Researcher: The target is a Rieske domain-containing protein from Nitrospirota, possibly a single domain of it: MPFVPVAKVSDIPPGSALLVEMKERDIALYYLDGQVYATTDLCPHQGASLSGGTLNGEKIVCPWHQWCFNVKDGSSPMNPRLKIKTYEVKEEGDQVFVMVPDSE

The starting minibinder is: MKLIAKLYSKRYKSWFYIYKDDNGKVYMARPGGRRRLYDAELAKVMIEYVKNNDPDVIVYIIN

Computed backbone of the complex, before any changes:
């Protein structure tokens, strides 16, 4: 699976997230502790945009029902079965790359 | 692409839709929005969860 250039680190808002719209998926990017992390932007509960929420520590808080997901591993403190998709990230200077399948 | 479920949020007075393509990939969309890839196993977990535990959401499974 290739790394795809998606955004600049400098464009990622502190305390929030940056939405990246791709062909058939939306990705949220987070800047935390000097690193960029990536998850699905799609909240699994009712399809809200996670990037519209607030980054509180390591957790993105969904703007609709305040469900939380850890941006590093996608886990939810409320239920270990609720784990959102995360993506591998590579940073080269200010350029952010995310590993996604070509065919998706 | 086949509609497999539709869900109604009472709080937001809005529908959201779950689709499956011929390869078994699952997508979620809101009205007027594009379909976005949704993890198929997580979709099953969430549909069952909201059906049993979330009085705000009405679930319609499409056969």
């Amino acid at each position: 699976m290739p790394f795809v250039p998606v955004a600049k680190v400098s464009d990622i808002p502190p305390g929030s997230a940056l939405l990246v719209e791709m062909k058939e998926r939306d990705i949220a990017l987070y800047y935390l502790d000097g690193q960029v992390y990536a998850t699905t932007d799609l909240c699994p509960h009712q399809g809200a945009s996670l990037s519209g929420g607030t980054l509180n520590g390591e957790k993105i808080v969904c703007p609709w029902h305040q469900w939380c997901f850890n941006v590093k591993d996608g886990s939810s403190p409320m239920n270990p079965r609720l784990k959102i998709k995360t993506y591998e990230v590579k940073e080269e200077g200010d350029q952010v790359f995310v590993m996604v399948p070509d065919s998706e | 692409m086949k509609l497999i479920a539709k869900l109604y949020s009472k709080r937001y007075k809005s529908w959201f839709y779950i689709y499956k393509d011929d390869n078994g990939k699952v997508y979620m969309a809101r009205p007027g929005g594009r379909r976005r890839l949704y993890d198929a196993e997580l979709a099953k977990v969430m549909i069952e969860y909201v059906k049993n535990n979330d009085p705000d959401v009405i679930v319609y499974i499409i056969n």

Modeller: Every structure and binding outcome here is computed, and none comes from experiment.

Researcher: Is Y38L, in a binder loop, favourable or unfavourable for binding?

Modeller: Neither; it looks neutral in the predictions. Tyr38 rests against the target's Leu42 and Pro44 and hydrogen-bonds to the Pro44 backbone. Leucine keeps the packing but cannot make that bond, which suggests the nonpolar contact matters more. The starting design remains the parent sequence.

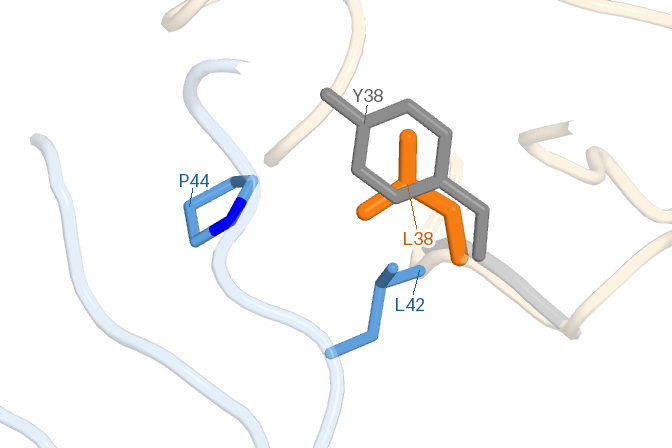
Y38L beside the target's Leu42 and Pro44, with the old side chain gray, the new one orange and target residues blue. Dashes in these pictures mark polar contacts in a single prediction; some don't hold up in repeat predictions, and the text doesn't count them.

Researcher: Is the binder improved by F16A, in its second strand?

Modeller: It appears so, by a large predicted margin. Alanine touches the target's Gln46, just as phenylalanine does. The binder's Ser9 gives up its hydrogen bond to Gln46, but Arg30 now reaches the target's Gly47, and Tyr49 meets the target's Met78 and Asn79. Removing the bulky ring probably lets the surfaces settle closer together. F16A enters the parent sequence.

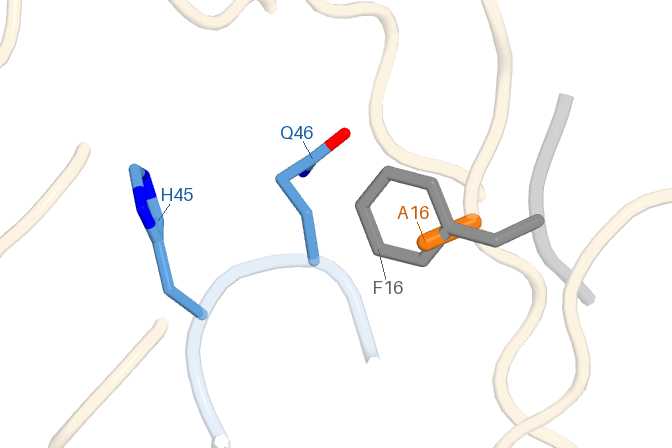
F16A near the target's His45 and Gln46.

Researcher: Up, down or flat: how does R34N+Y38N affect binding?

Modeller: Sharply down in the predictions, with no reliable placement of the binder on the target. In the parent sequence, loop residue Arg34 forms a salt bridge with the target's Asp26 and hydrogen-bonds to the backbone of Met22 and Lys23, while Tyr38 covers the target's Leu42 and Pro44. Asparagine offers neither a positive charge nor much nonpolar surface, so either change could be responsible. Both are dropped.

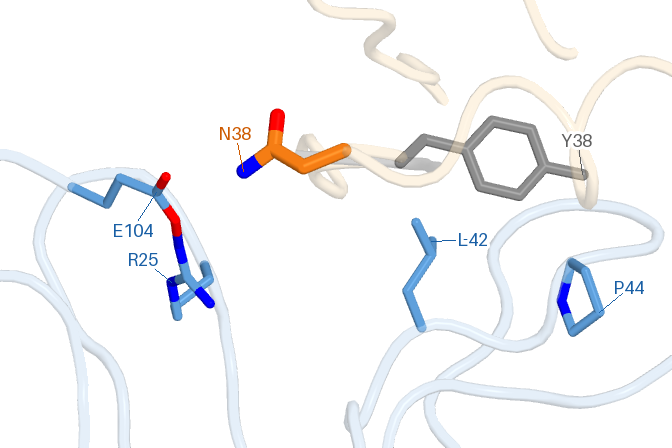
Y38N, with the variant overlaid on the earlier design's pose, near the target's Arg25, Leu42, Pro44 and Glu104.

Researcher: What consequence does Y12L have for binding?

Modeller: Essentially none is predicted. Tyr12, in a binder loop, lies against the target's Trp64 and His65 and hydrogen-bonds to the Trp64 backbone. Leucine loses the bond, keeps that packing and also touches the target's Gln46. Covering those rings seems to be enough. The parent sequence keeps tyrosine.

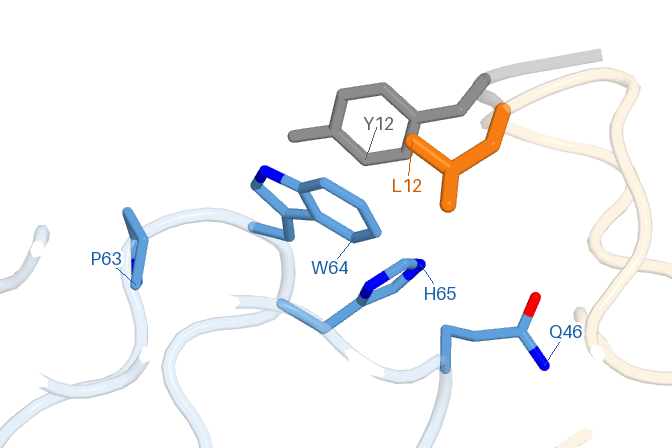
Y12L with the target's Gln46, Pro63, Trp64 and His65.

Researcher: Is L42W, in the binder's helix, an upgrade over the parent sequence?

Modeller: No, it's a predicted downgrade. The binder's Leu42 nestles among the target's Pro44, Leu82, Lys83 and Ile84. Tryptophan still touches Lys83 and Ile84 and adds a hydrogen bond to the Lys83 backbone, but it leaves Pro44 and Leu82. The indole is probably too large for this nonpolar patch, so leucine stays.

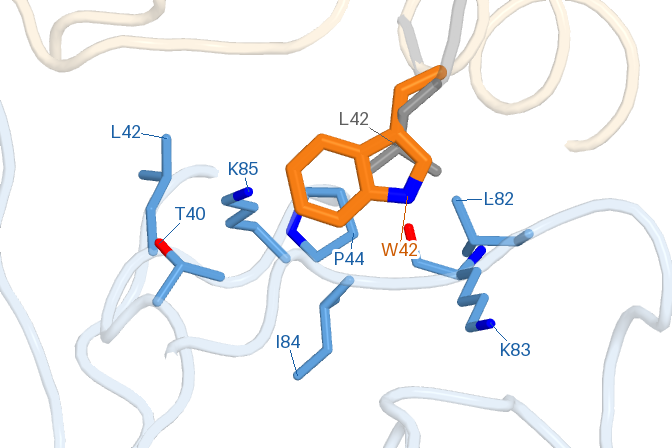
L42W among target residues including Pro44, Leu82, Lys83 and Ile84.

Researcher: Would you call R36Y favourable or unfavourable?

Modeller: Strongly unfavourable, as modelled. Loop residue Arg36 lies along the target's Asp26 and Leu42 and donates a hydrogen bond to the Gly47 backbone. Tyrosine keeps the packing, touches the target's Arg25 and bonds to Asp26, but misses Gly47. The binder's Tyr27 also loses its hydrogen bond to the target's Glu24. Arginine's reach and its positive charge near an acidic residue may both matter, and it is retained.

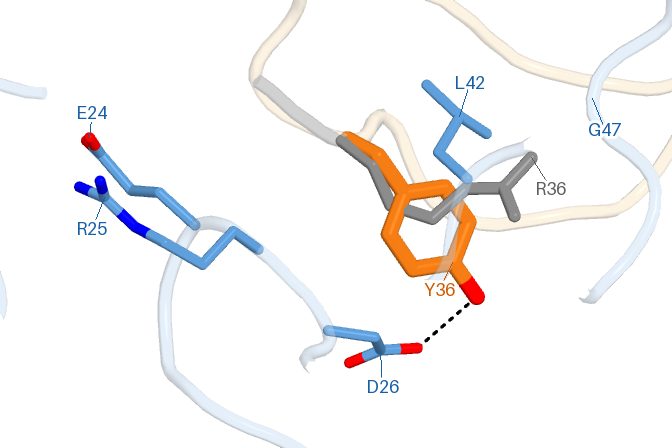
R36Y with the target's Glu24, Arg25, Asp26, Leu42 and Gly47.

Researcher: Does R36M improve the binder?

Modeller: It appears not; predicted binding worsens. Methionine is long and flexible like arginine and lies against the target's Arg25, Asp26 and Leu42, yet it has no charge and cannot donate a hydrogen bond to Gly47. Both replacements preserve the packing and lose that bond, which points to arginine's guanidinium tip as the useful part. Arg36 stays.

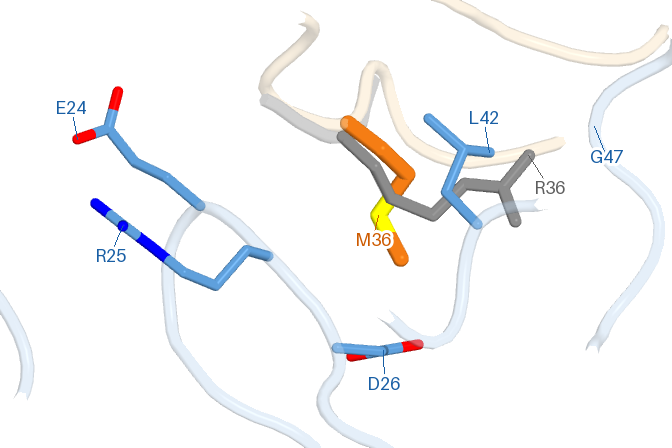
R36M with the target's Glu24, Arg25, Asp26, Leu42 and Gly47.

Researcher: Does S9T, in the first strand, send binding up, down or leave it flat?

Modeller: The prediction goes far down. Ser9 only grazes the target's Gln46 and His65, whereas threonine presses against Gln46 and hydrogen-bonds to it. Further away, the binder's Leu42 loses touch with the target's Lys83. These contacts don't explain so large a drop, though the extra methyl group may crowd Gln46. Serine is kept.

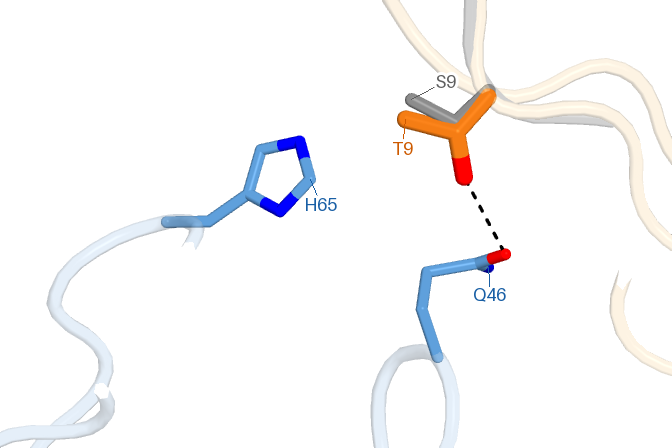
S9T beside the target's Gln46 and His65.

Researcher: What does Y12I+R36Y do to binding?

Modeller: Binding is predicted to become weaker. Ile12 keeps the packing on the target's Trp64 and His65 without tyrosine's backbone bond. Tyr36 again trades the bond to the target's Gly47 for one to Asp26, and the binder's Tyr27 again lets go of the target's Glu24. Since R36Y is harmful alone, it is the likely cause. Neither change is kept.

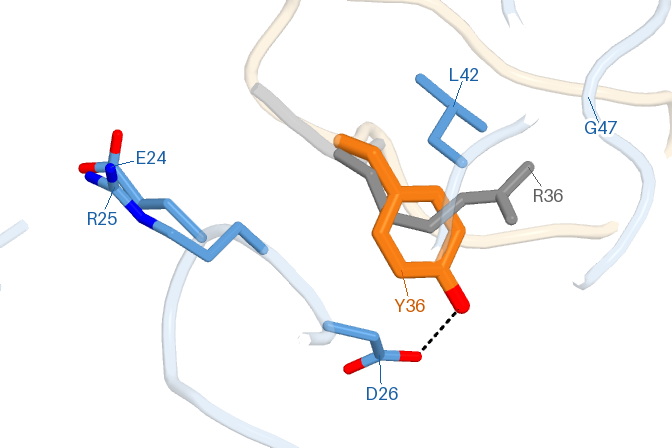
R36Y, from the paired change, near the target's Arg25, Asp26, Leu42 and Gly47.

Researcher: Is M46A, in the helix, an upgrade?

Modeller: Yes, it's a predicted upgrade. The binder's Met46 touches the target's Pro44, His45 and Trp67, while alanine touches only Pro44. The binder's Leu37 gains packing against the target's Glu24, and Tyr38 loses its hydrogen bond to Pro44. The contacts alone don't account for the gain, but a small residue that suits a helix may sit more comfortably here. M46A joins F16A in the parent sequence.

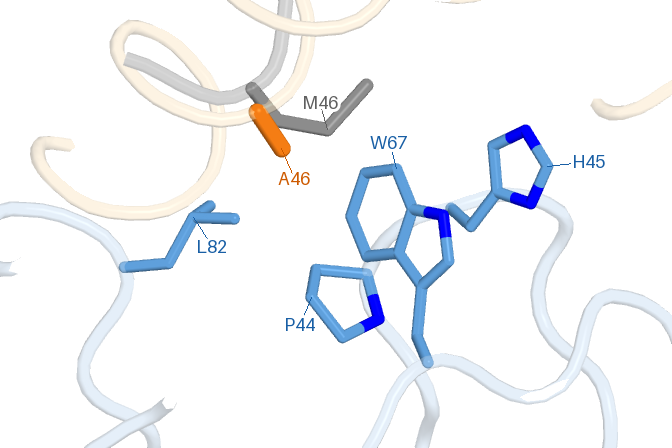
M46A facing the target's Pro44, His45, Trp67 and Leu82.

Researcher: Is L7I, in the first strand, favourable or unfavourable?

Modeller: Unfavourable, according to the predictions. Either side chain merely brushes the target's His45 and Gln46, and the only new contact is between the binder's Val50 and the target's His45. The contacts leave the loss unexplained, and Leu7 remains.

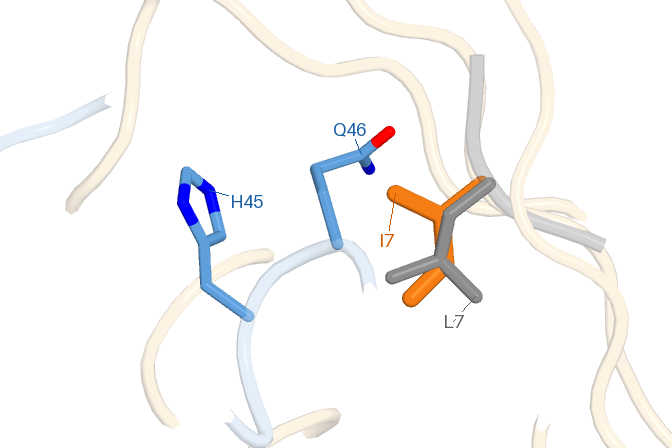
L7I near the target's His45 and Gln46.

Researcher: Is the binder improved by D54E+V57I?

Modeller: It appears so; predicted binding strengthens. Loop residue Asp54 hydrogen-bonds to the target's His45, and the longer glutamate bonds to and packs against both His45 and Trp67. In the fourth strand, Val57 touches the target's His45 and Gln46, and isoleucine extends to His65 too. The binder's Ser9 and Arg11 gain hydrogen bonds to the target's His65 and Gln66 respectively, although its Asp56 loses a bond to His65 and its Arg34 one to Lys23. Slightly longer side chains of the same chemistry seem to fill this edge better, but the credit cannot be divided between them. Both enter the parent sequence.

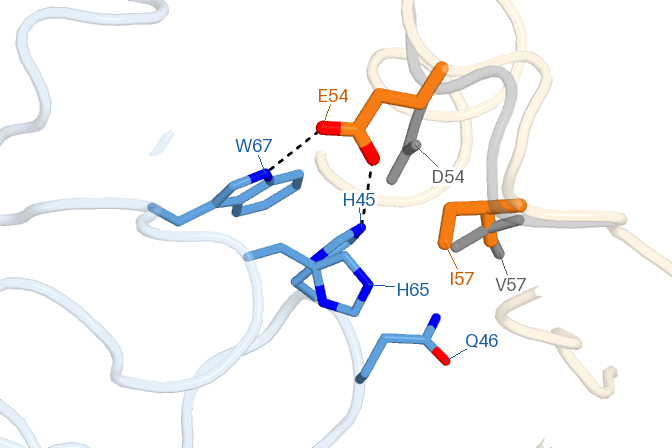
D54E+V57I with the target's His45, Gln46, His65 and Trp67.

Researcher: Up, down or flat for A46I?

Modeller: Down, as computed. In the current parent sequence, Ala46 touches the target's Pro44 and Trp67, and isoleucine reaches nothing more. The binder's Arg34 and Tyr38 regain bonds to the target backbone, but Ser9 and Arg11 lose their hold around the target's Trp64 and His65. With methionine also faring worse than alanine, bulk here probably shifts how the binder sits. Alanine stays.

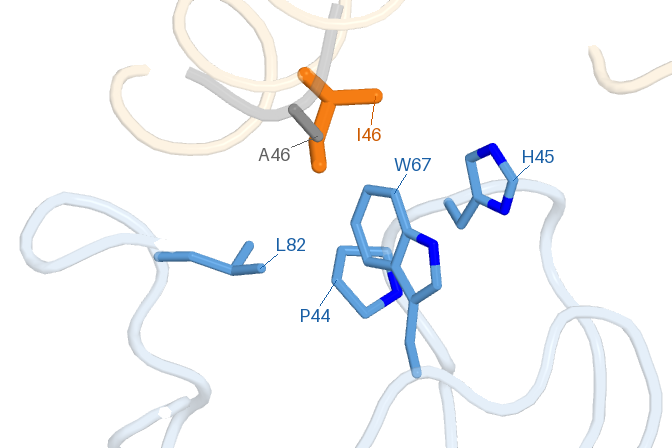
A46I facing the target's Pro44, His45, Trp67 and Leu82.

Researcher: What consequence does R34E+L37S have?

Modeller: Binding is expected to weaken. Glutamate loses Arg34's salt bridge to the target's Asp26 and its bond to the Met22 backbone, and makes no lasting contact of its own. Ser37 loses both the packing and the backbone-to-backbone hydrogen bond that Leu37 makes with the target's Glu24. A negative charge plausibly suits this acidic patch poorly, but the effects of the two changes cannot be separated. Neither is kept.

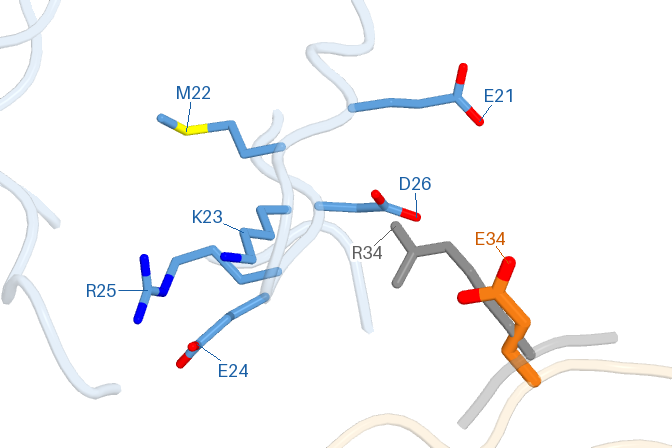
R34E beside the target's stretch from Glu21 to Asp26.

Researcher: Is Y12I alone an upgrade?

Modeller: No, the predictions make it a sideways move. Like leucine, isoleucine covers the target's Trp64 and His65 without tyrosine's backbone bond. This supports the idea that a sizeable nonpolar side chain is sufficient, and that R36Y causes the loss when the two are paired. Tyr12 stays.

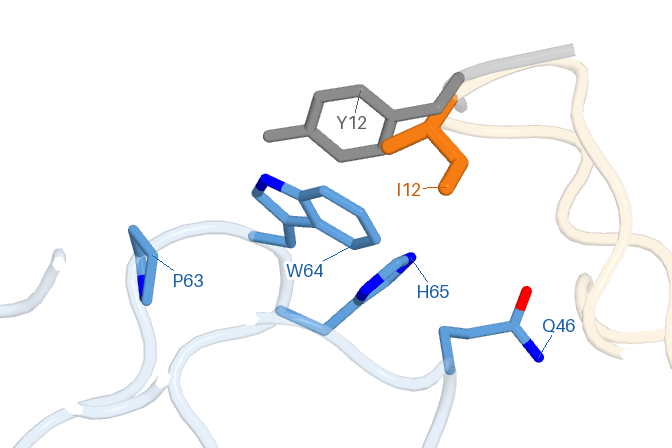
Y12I with the target's Gln46, Pro63, Trp64 and His65.

Researcher: Is I62L favourable or unfavourable?

Modeller: Neither; it is predicted to be neutral. This position near the binder's C-terminus makes no persistent contact with the target as either residue, so little effect is expected. The parent sequence is unchanged.

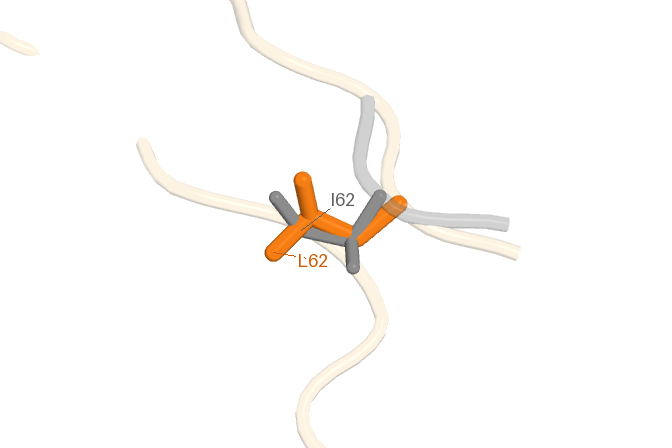
I62L, with no target residue close enough to be drawn.

Researcher: Which candidate is best overall?

Modeller: The one carrying F16A+M46A+D54E+V57I, which has a confidently modelled interface and far better predicted binding than the start. Its sequence is: MKLIAKLYSKRYKSWAYIYKDDNGKVYMARPGGRRRLYDAELAKVAIEYVKNNEPDIIVYIIN

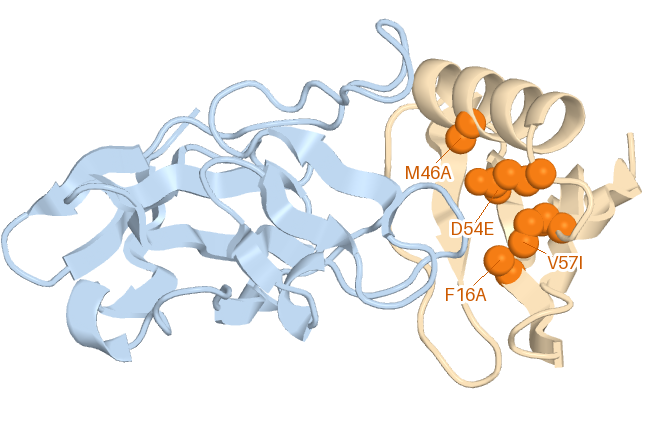
The final complex, with the target pale blue, the binder pale orange and side chains that differ from the start as orange spheres.

Researcher: What does this target want from a binder?

Modeller: The predictions favour close coverage of the target's loop from Leu42 to Gly47, with small residues where the fit seems tight: alanine at binder positions 16 and 46, and serine at 9. Beside these, they favour Glu54 and Ile57 as a pair, reaching the target's His45, His65 and Trp67.

On the acidic side, around the target's Glu24 and Asp26, they favour Arg36 with its bond to the Gly47 backbone, and keeping Arg34 and Leu37, whose separate contributions are unresolved. The binder's Leu42 suits the nonpolar patch at the target's Pro44, Leu82 and Ile84. Binder positions 12 and 38 are more forgiving, accepting leucine in place of tyrosine, and 12 accepts isoleucine too.

The predictions argue against extra bulk at binder positions 9, 16, 42 and 46, against isoleucine at 7, and against stripping positive charge from the loop that holds Arg34 and Arg36. A new hydrogen bond is not enough to justify a change, since Thr9, Tyr36 and Trp42 each add one and all weaken predicted binding.